The target is an HTH cro/C1-type domain-containing protein.

Target sequence: MARAENKTEAGGTAHLVAALAKALREQHGLTQPQLGDKLGYTAAAVSAMETCAQPASDQMLVKLEAEIGGGLGVFEKARKWILLEKYPARFRGFSELEAGAVTLCSYQTLIVDGLFQTEDYARALIGGSYPPVSEQRREELVEARLARRAIFDRDPAPHIELILEESVLRRPFGSWDVMGGQLHSLAADARRDNVFVQVLPLNRGLHGTYAGDRGAMQVVETKDHEHVVYMEIEDQGILVNDPAEVSHLARRYANIRAQALSPDESLSFIEQLAGEER

Starting binder, a 70-residue minibinder: MNENLLKTLFALLKFIIKFYVFMASDDDDDDEEKIEKYQYFQKKVQELKKKGESVTLEDIKELINEIENV

Every structure and outcome here comes from computation, and none has been measured.

## Design 1: N-terminus and helix 3

For the M1→T, N2→W, I64→F variant, the interface is predicted to bind worse than that of the starting design, our current lead. Binder N2 hydrogen-bonds to target Q27; W2 keeps the backbone bond but loses the other. In helix 3, binder I64 rests against target W81, whereas F64 meets V74 instead. Either loss could matter, while position 1 only grazes the target.

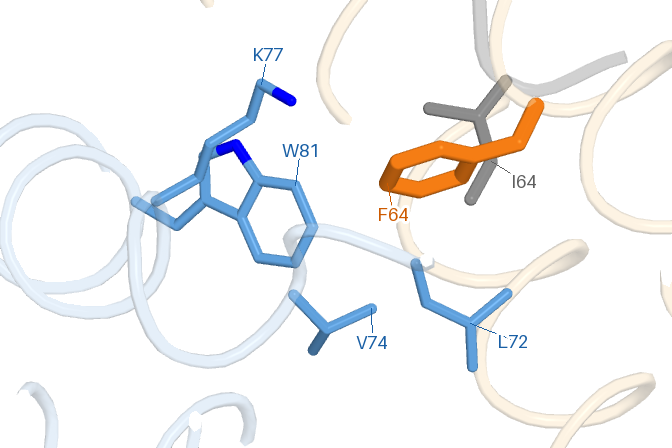
I64→F beside target L72, V74, K77 and W81, with the old side chain gray, the new one orange and target residues blue. The close-ups each come from a single predicted structure, whose polar contacts are dashed; the description keeps to bonds found in a majority of the models.

## Design 2: Two leucines

The L9→E, L57→F variant's predicted binding falls far short of the current lead's. Binder L9, in helix 1, touches target L20, and binder L57, in helix 3, covers target G70 and L72. The variant has no reliable pose, so its contacts are unknown. The cost of burying a charge against leucine makes E9 a plausible culprit.

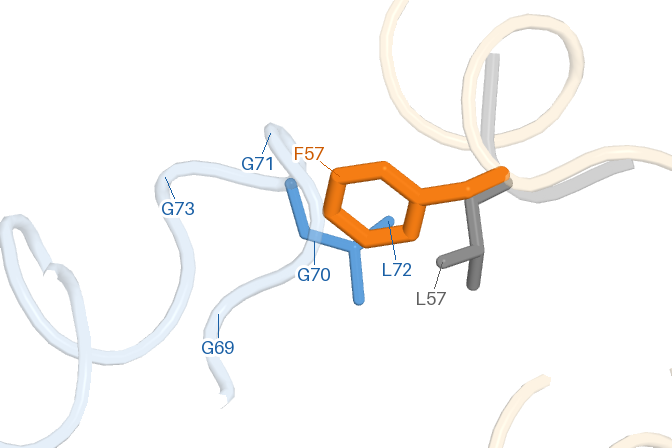
L57→F near target G69 to G73, with the variant laid onto the earlier pose.

## Design 3: Positions 5, 24 and 68

Predicted binding under L5→W, A24→I and E68→D is impaired. Binder L5 fits against target A23, L24 and Q27; the bulkier W5 gives up A23. Binder I24 reaches target W81, and binder D68 adds a salt bridge to target K80. However, the pose shifts and binder N2 loses its bonds to target Q27, which may outweigh the gains.

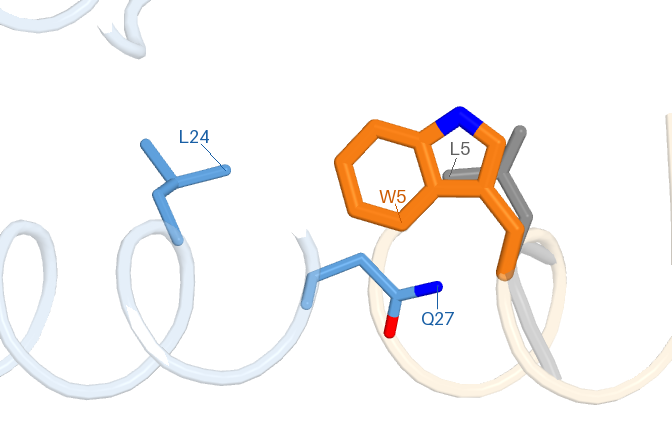
L5→W beside target L24 and Q27, with the old binder laid onto the new pose.

## Design 4: Two methionines

M1→Y with M23→R in the binder is expected to lower affinity. Position 1 remains marginal. Binder M23, at the end of helix 1, leans on target P88, but R23 finds no stable partner. A charged side chain probably replaces that nonpolar contact poorly.

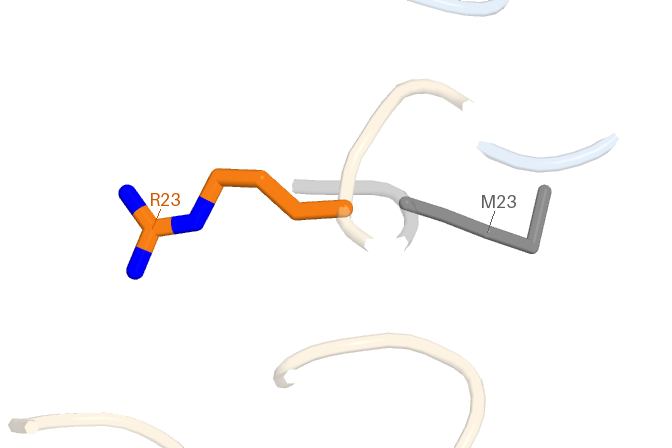
M23→R, with the old binder laid onto the new pose and no target residue close enough to draw.

## Design 5: The middle of helix 1

Predicted binding after I16→L and F19→L is better than that of the current lead. Binder position 16 stays against target W81. Binder F19 touches only target L84, while the smaller L19 also reaches W81 and E85. Binder Y20 now meets target L84, and binder E68 hydrogen-bonds to target W81. The leucines seem to let the helix settle more snugly, though we cannot separate their contributions. Both edits carry forward.

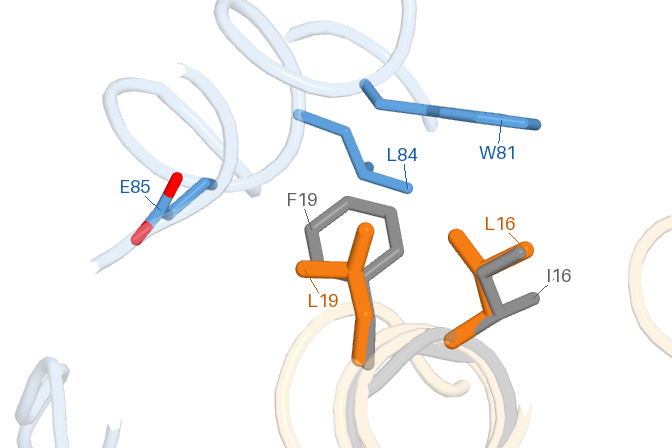
F19→L and I16→L beside target W81, L84 and E85, with the old binder laid onto the new pose.

## Design 6: A loop and helix 3

Computed affinity after D27→P and L57→Y stands above that of the current lead. Binder L57 now only brushes target G70 and L72, whereas Y57 lies against both. Glycine has no side chain, leaving room for a flat ring. Binder position 27 makes no lasting contact either way, but proline may stiffen the loop, and nearby binder A24 gains target P88. Both edits are kept.

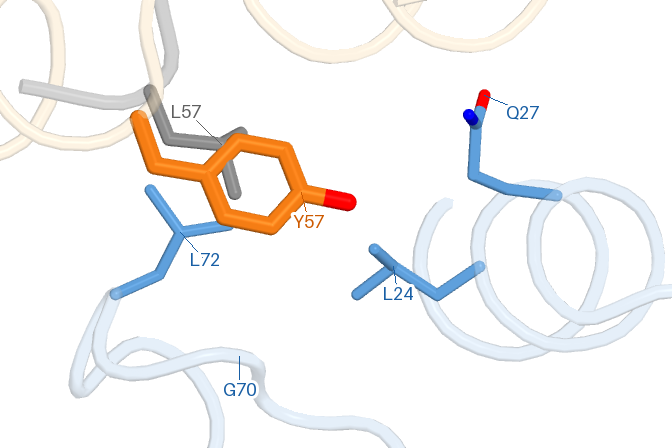
L57→Y beside target L24, Q27, G70 and L72.

## Design 7: Along helix 1

For the L9→F, F15→H, M23→H variant, the interface is predicted to bind better. Binder F9 keeps target L20 and extends to L72. Binder H15 gives up phenylalanine's contact with target E85, retains G12, T13 and L16, and hydrogen-bonds to T13. Where binder M23 had become marginal, H23 sits against target E85 and P88 and bonds to the E85 backbone. Binder D28 also gains a salt bridge to target R92.

Histidine offers both a flat face and polar atoms, which plausibly suits these partly polar sites. All three edits enter the current lead together.

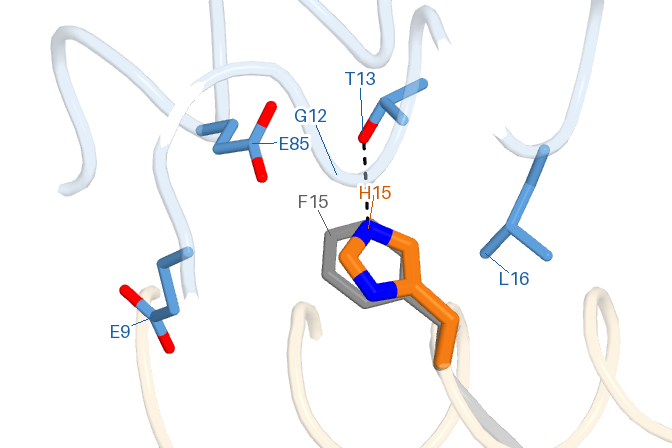
F15→H beside target E9, G12, T13, L16 and E85.

## Design 8: Positions 16 and 24

The L16→K, A24→V variant is predicted to underperform the current lead by a wide margin. Binder K16 still touches target W81 and bonds to T13, but puts a charge in a nonpolar patch, and binder L19 and Y20 both lose W81. In the loop, binder A24 contacts target L84 and P88 and makes a backbone bond to R90. V24 keeps only L84, perhaps because its branching holds the loop away.

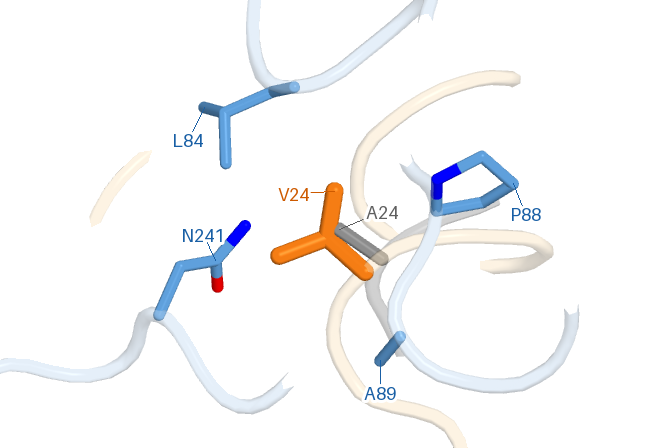
A24→V near target L84, P88, A89 and N241.

## Design 9: Tyrosines in helix 1

Modelled binding under T8→Y and H15→Y is weakened. Binder Y8 adds target A23 to threonine's contacts with A19 and L20. Binder Y15 bonds to target E85 instead of T13 and leaves target L16, while binder N2 loses its backbone bond to target Q27. The larger rings may fit less well despite their reach.

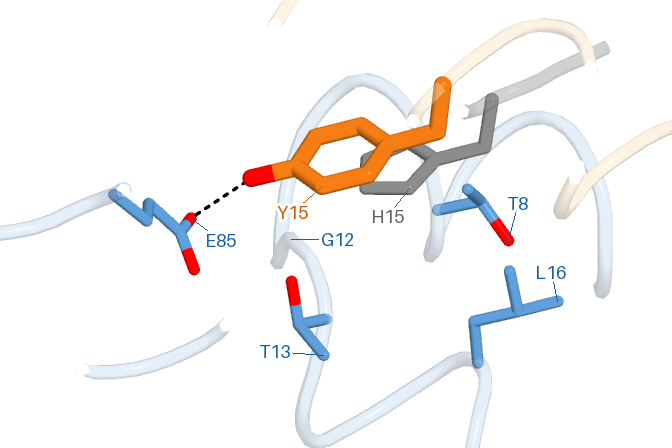
H15→Y near target T8, G12, T13, L16 and E85.

## Design 10: Positions 16, 26 and 60

L16→T, D26→L and I60→F together are expected to lower affinity sharply. Binder T16 still meets target W81, but offers less nonpolar surface. Binder L26 loses aspartate's faint contact with target R90, and binder F60 only skims target L72, which I60 packs against. The pose moves, breaking the salt bridge from binder D28 to target R92 and the bond from binder N65 to target K77. Any of the edits could contribute.

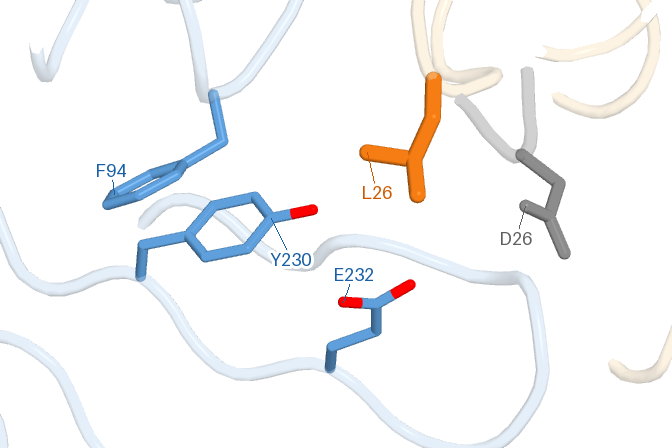
D26→L with target F94, Y230 and E232, the old binder laid onto the new pose.

## Design 11: Positions 19 and 61

Predicted binding after L19→Y and K61→E is far worse than that of the current lead. Binder Y19 bonds to the backbone of target L84 but abandons W81 and E85, and binder Y20 loses both W81 and L84. As with the original phenylalanine, a ring at 19 may be too bulky. Binder E61 still touches target L72, but cannot donate lysine's hydrogen bond to the G71 backbone.

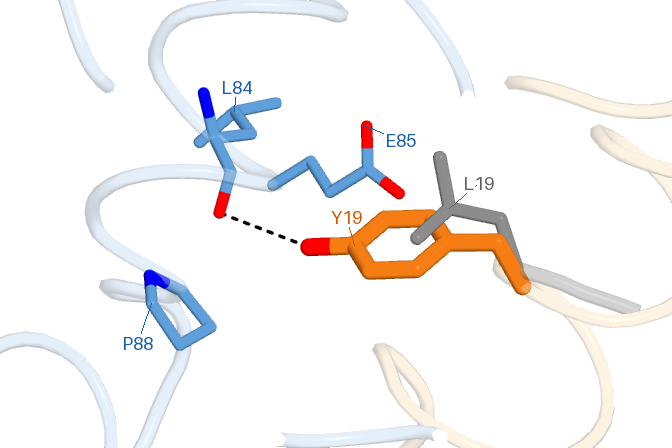
L19→Y beside target L84, E85 and P88, with the old binder laid onto the new pose.

## Design 12: The end of helix 1

Computed affinity after I17→T, Y20→V and H23→S stands below that of the current lead. Binder position 17 stays out of the interface. Binder V20 loses tyrosine's contacts with target W81 and L84, and binder S23 loses histidine's hold on target E85 and P88. Both side chains appear too short to fill their sites.

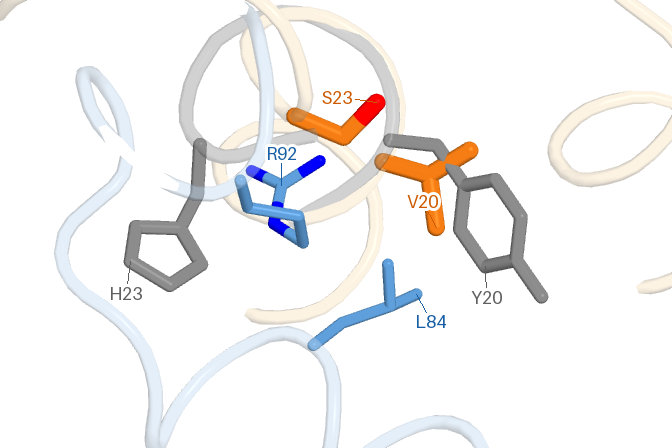
H23→S and Y20→V near target L84 and R92, with the old binder laid onto the new pose.

## Design 13: Positions 20 and 64

For the Y20→F, I64→Y variant, the interface is predicted to bind worse. Binder F20 keeps target W81 and L84. Binder Y64 retains target W81, adds L72, V74 and K77, and bonds to the L72 backbone. Yet elsewhere binder L19, A24 and D28 lose target L84, P88 and R92, respectively. A local gain may come at the expense of the fit further away.

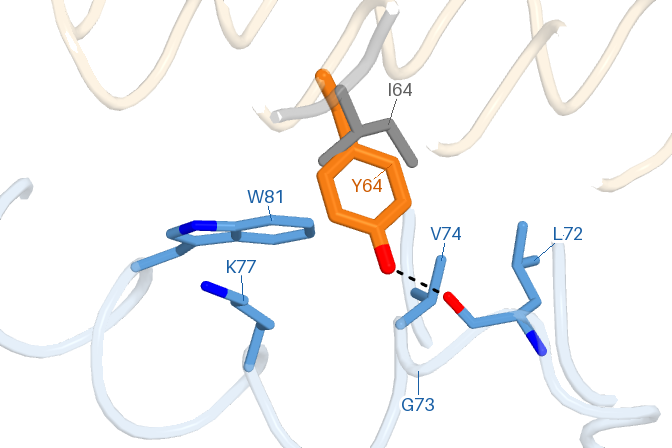
I64→Y beside target L72, G73, V74, K77 and W81.

## Design 14: Positions 1, 11 and 16

The M1→H, A11→M, L16→M variant's predicted binding trails the current lead's. Binder H1 remains peripheral, binder M11 makes fuller contact with target L16, and binder M16 keeps target W81. Binder K61 slips off target L72, but these small changes do not clearly explain the result.

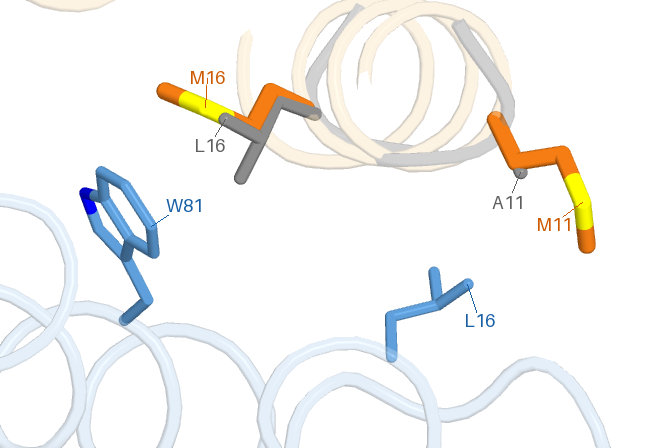
L16→M and A11→M beside target L16 and W81.

## Design 15: Positions 12, 16 and 28

Predicted binding under L12→E, L16→W and D28→Q is severely impaired. No dependable pose emerges, so we reason from the old contacts. Binder L12 nestles against target V74 and W81, a poor setting for a charge. Binder W16 may crowd target W81, and neutral binder Q28 cannot form a salt bridge with target R92.

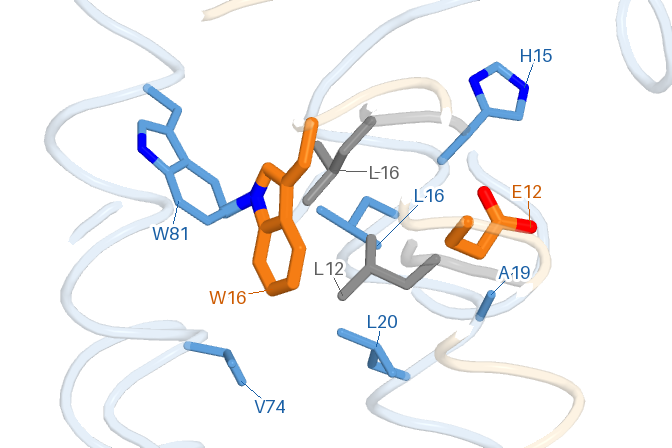
L12→E and L16→W near target H15, L16, A19, L20, V74 and W81.

## Design 16: Positions 16 and 68

L16→V with E68→Y in the binder is expected to reduce affinity greatly. The shorter binder V16 still touches target W81. Binder E68 forms salt bridges with target K77 and K80 and a hydrogen bond with W81; Y68 merely rests against the lysines. Losing that charge pairing is a likely cost, and binder H23 also lets go of target E85.

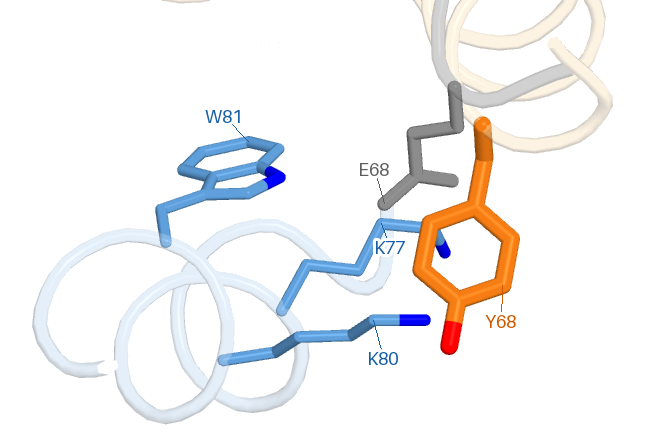
E68→Y beside target K77, K80 and W81.

## Design 17: Positions 5 and 16

Predicted binding after L5→F and L16→F is much worse than that of the current lead. Binder F16 stays on target W81, but the pose shifts. Binder F5 leaves target A23 and Q27 for L20 and L72, the very partners that binder F9 now loses. The two rings may compete for one site.

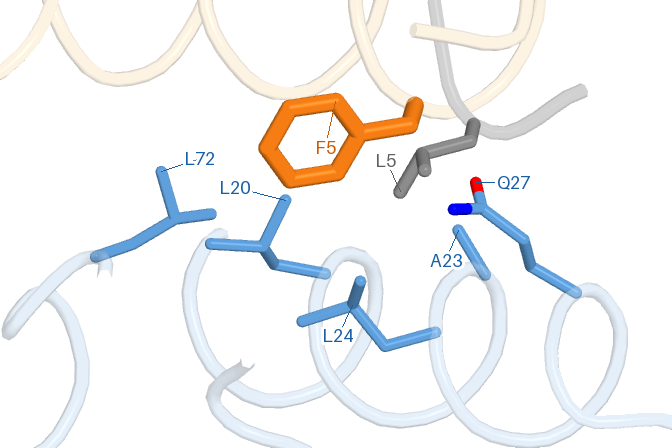
L5→F beside target L20, A23, L24, Q27 and L72.

## What the target wants

The best overall is design 7, carrying L9→F, F15→H, I16→L, F19→L, M23→H, D27→P and L57→Y. It is predicted to bind far better than the start, with a confidently modelled interface.

Final sequence: MNENLLKTFFALLKHLIKLYVFHASDPDDDDEEKIEKYQYFQKKVQELKKKGESVTYEDIKELINEIENV

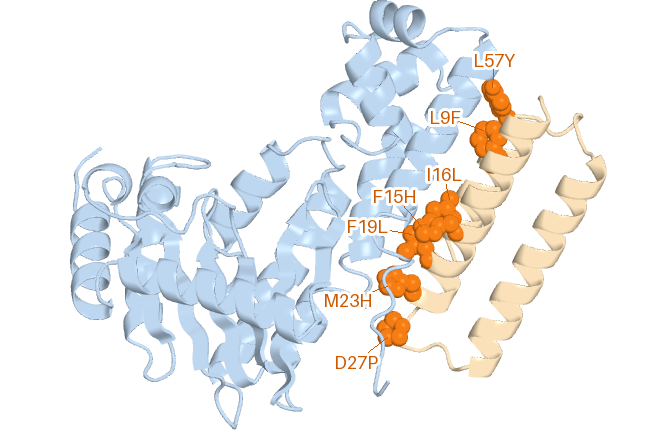
The final complex, with the target pale blue, the binder pale orange and side chains that differ from the start as orange spheres.

The predictions favor a nonpolar core, with binder L12, L16, L19, Y20 and I64 gathered around target W81. Every design replacing binder L16 fares worse, although each carries other edits too. Binder L5 and F9 cover the patch around target L20 and L24, while binder F9, Y57 and I60 surround target L72.

Around this core, they favor well-placed polar groups: binder N2 at target Q27, binder H15 at target T13, and binder H23 and K61 at the backbones of target E85 and G71. Acidic binder D28 pairs with target R92, and acidic binder E68 with target K77 and K80. A small alanine suits binder position 24.

Since edits always come in groups, the cautions are inferences. The predictions argue against charges at binder positions 9, 12 and 16, rings at 5, 19, 60 and 64, and short side chains at 20 and 23. They favor a new contact when it leaves the rest of the interface in place.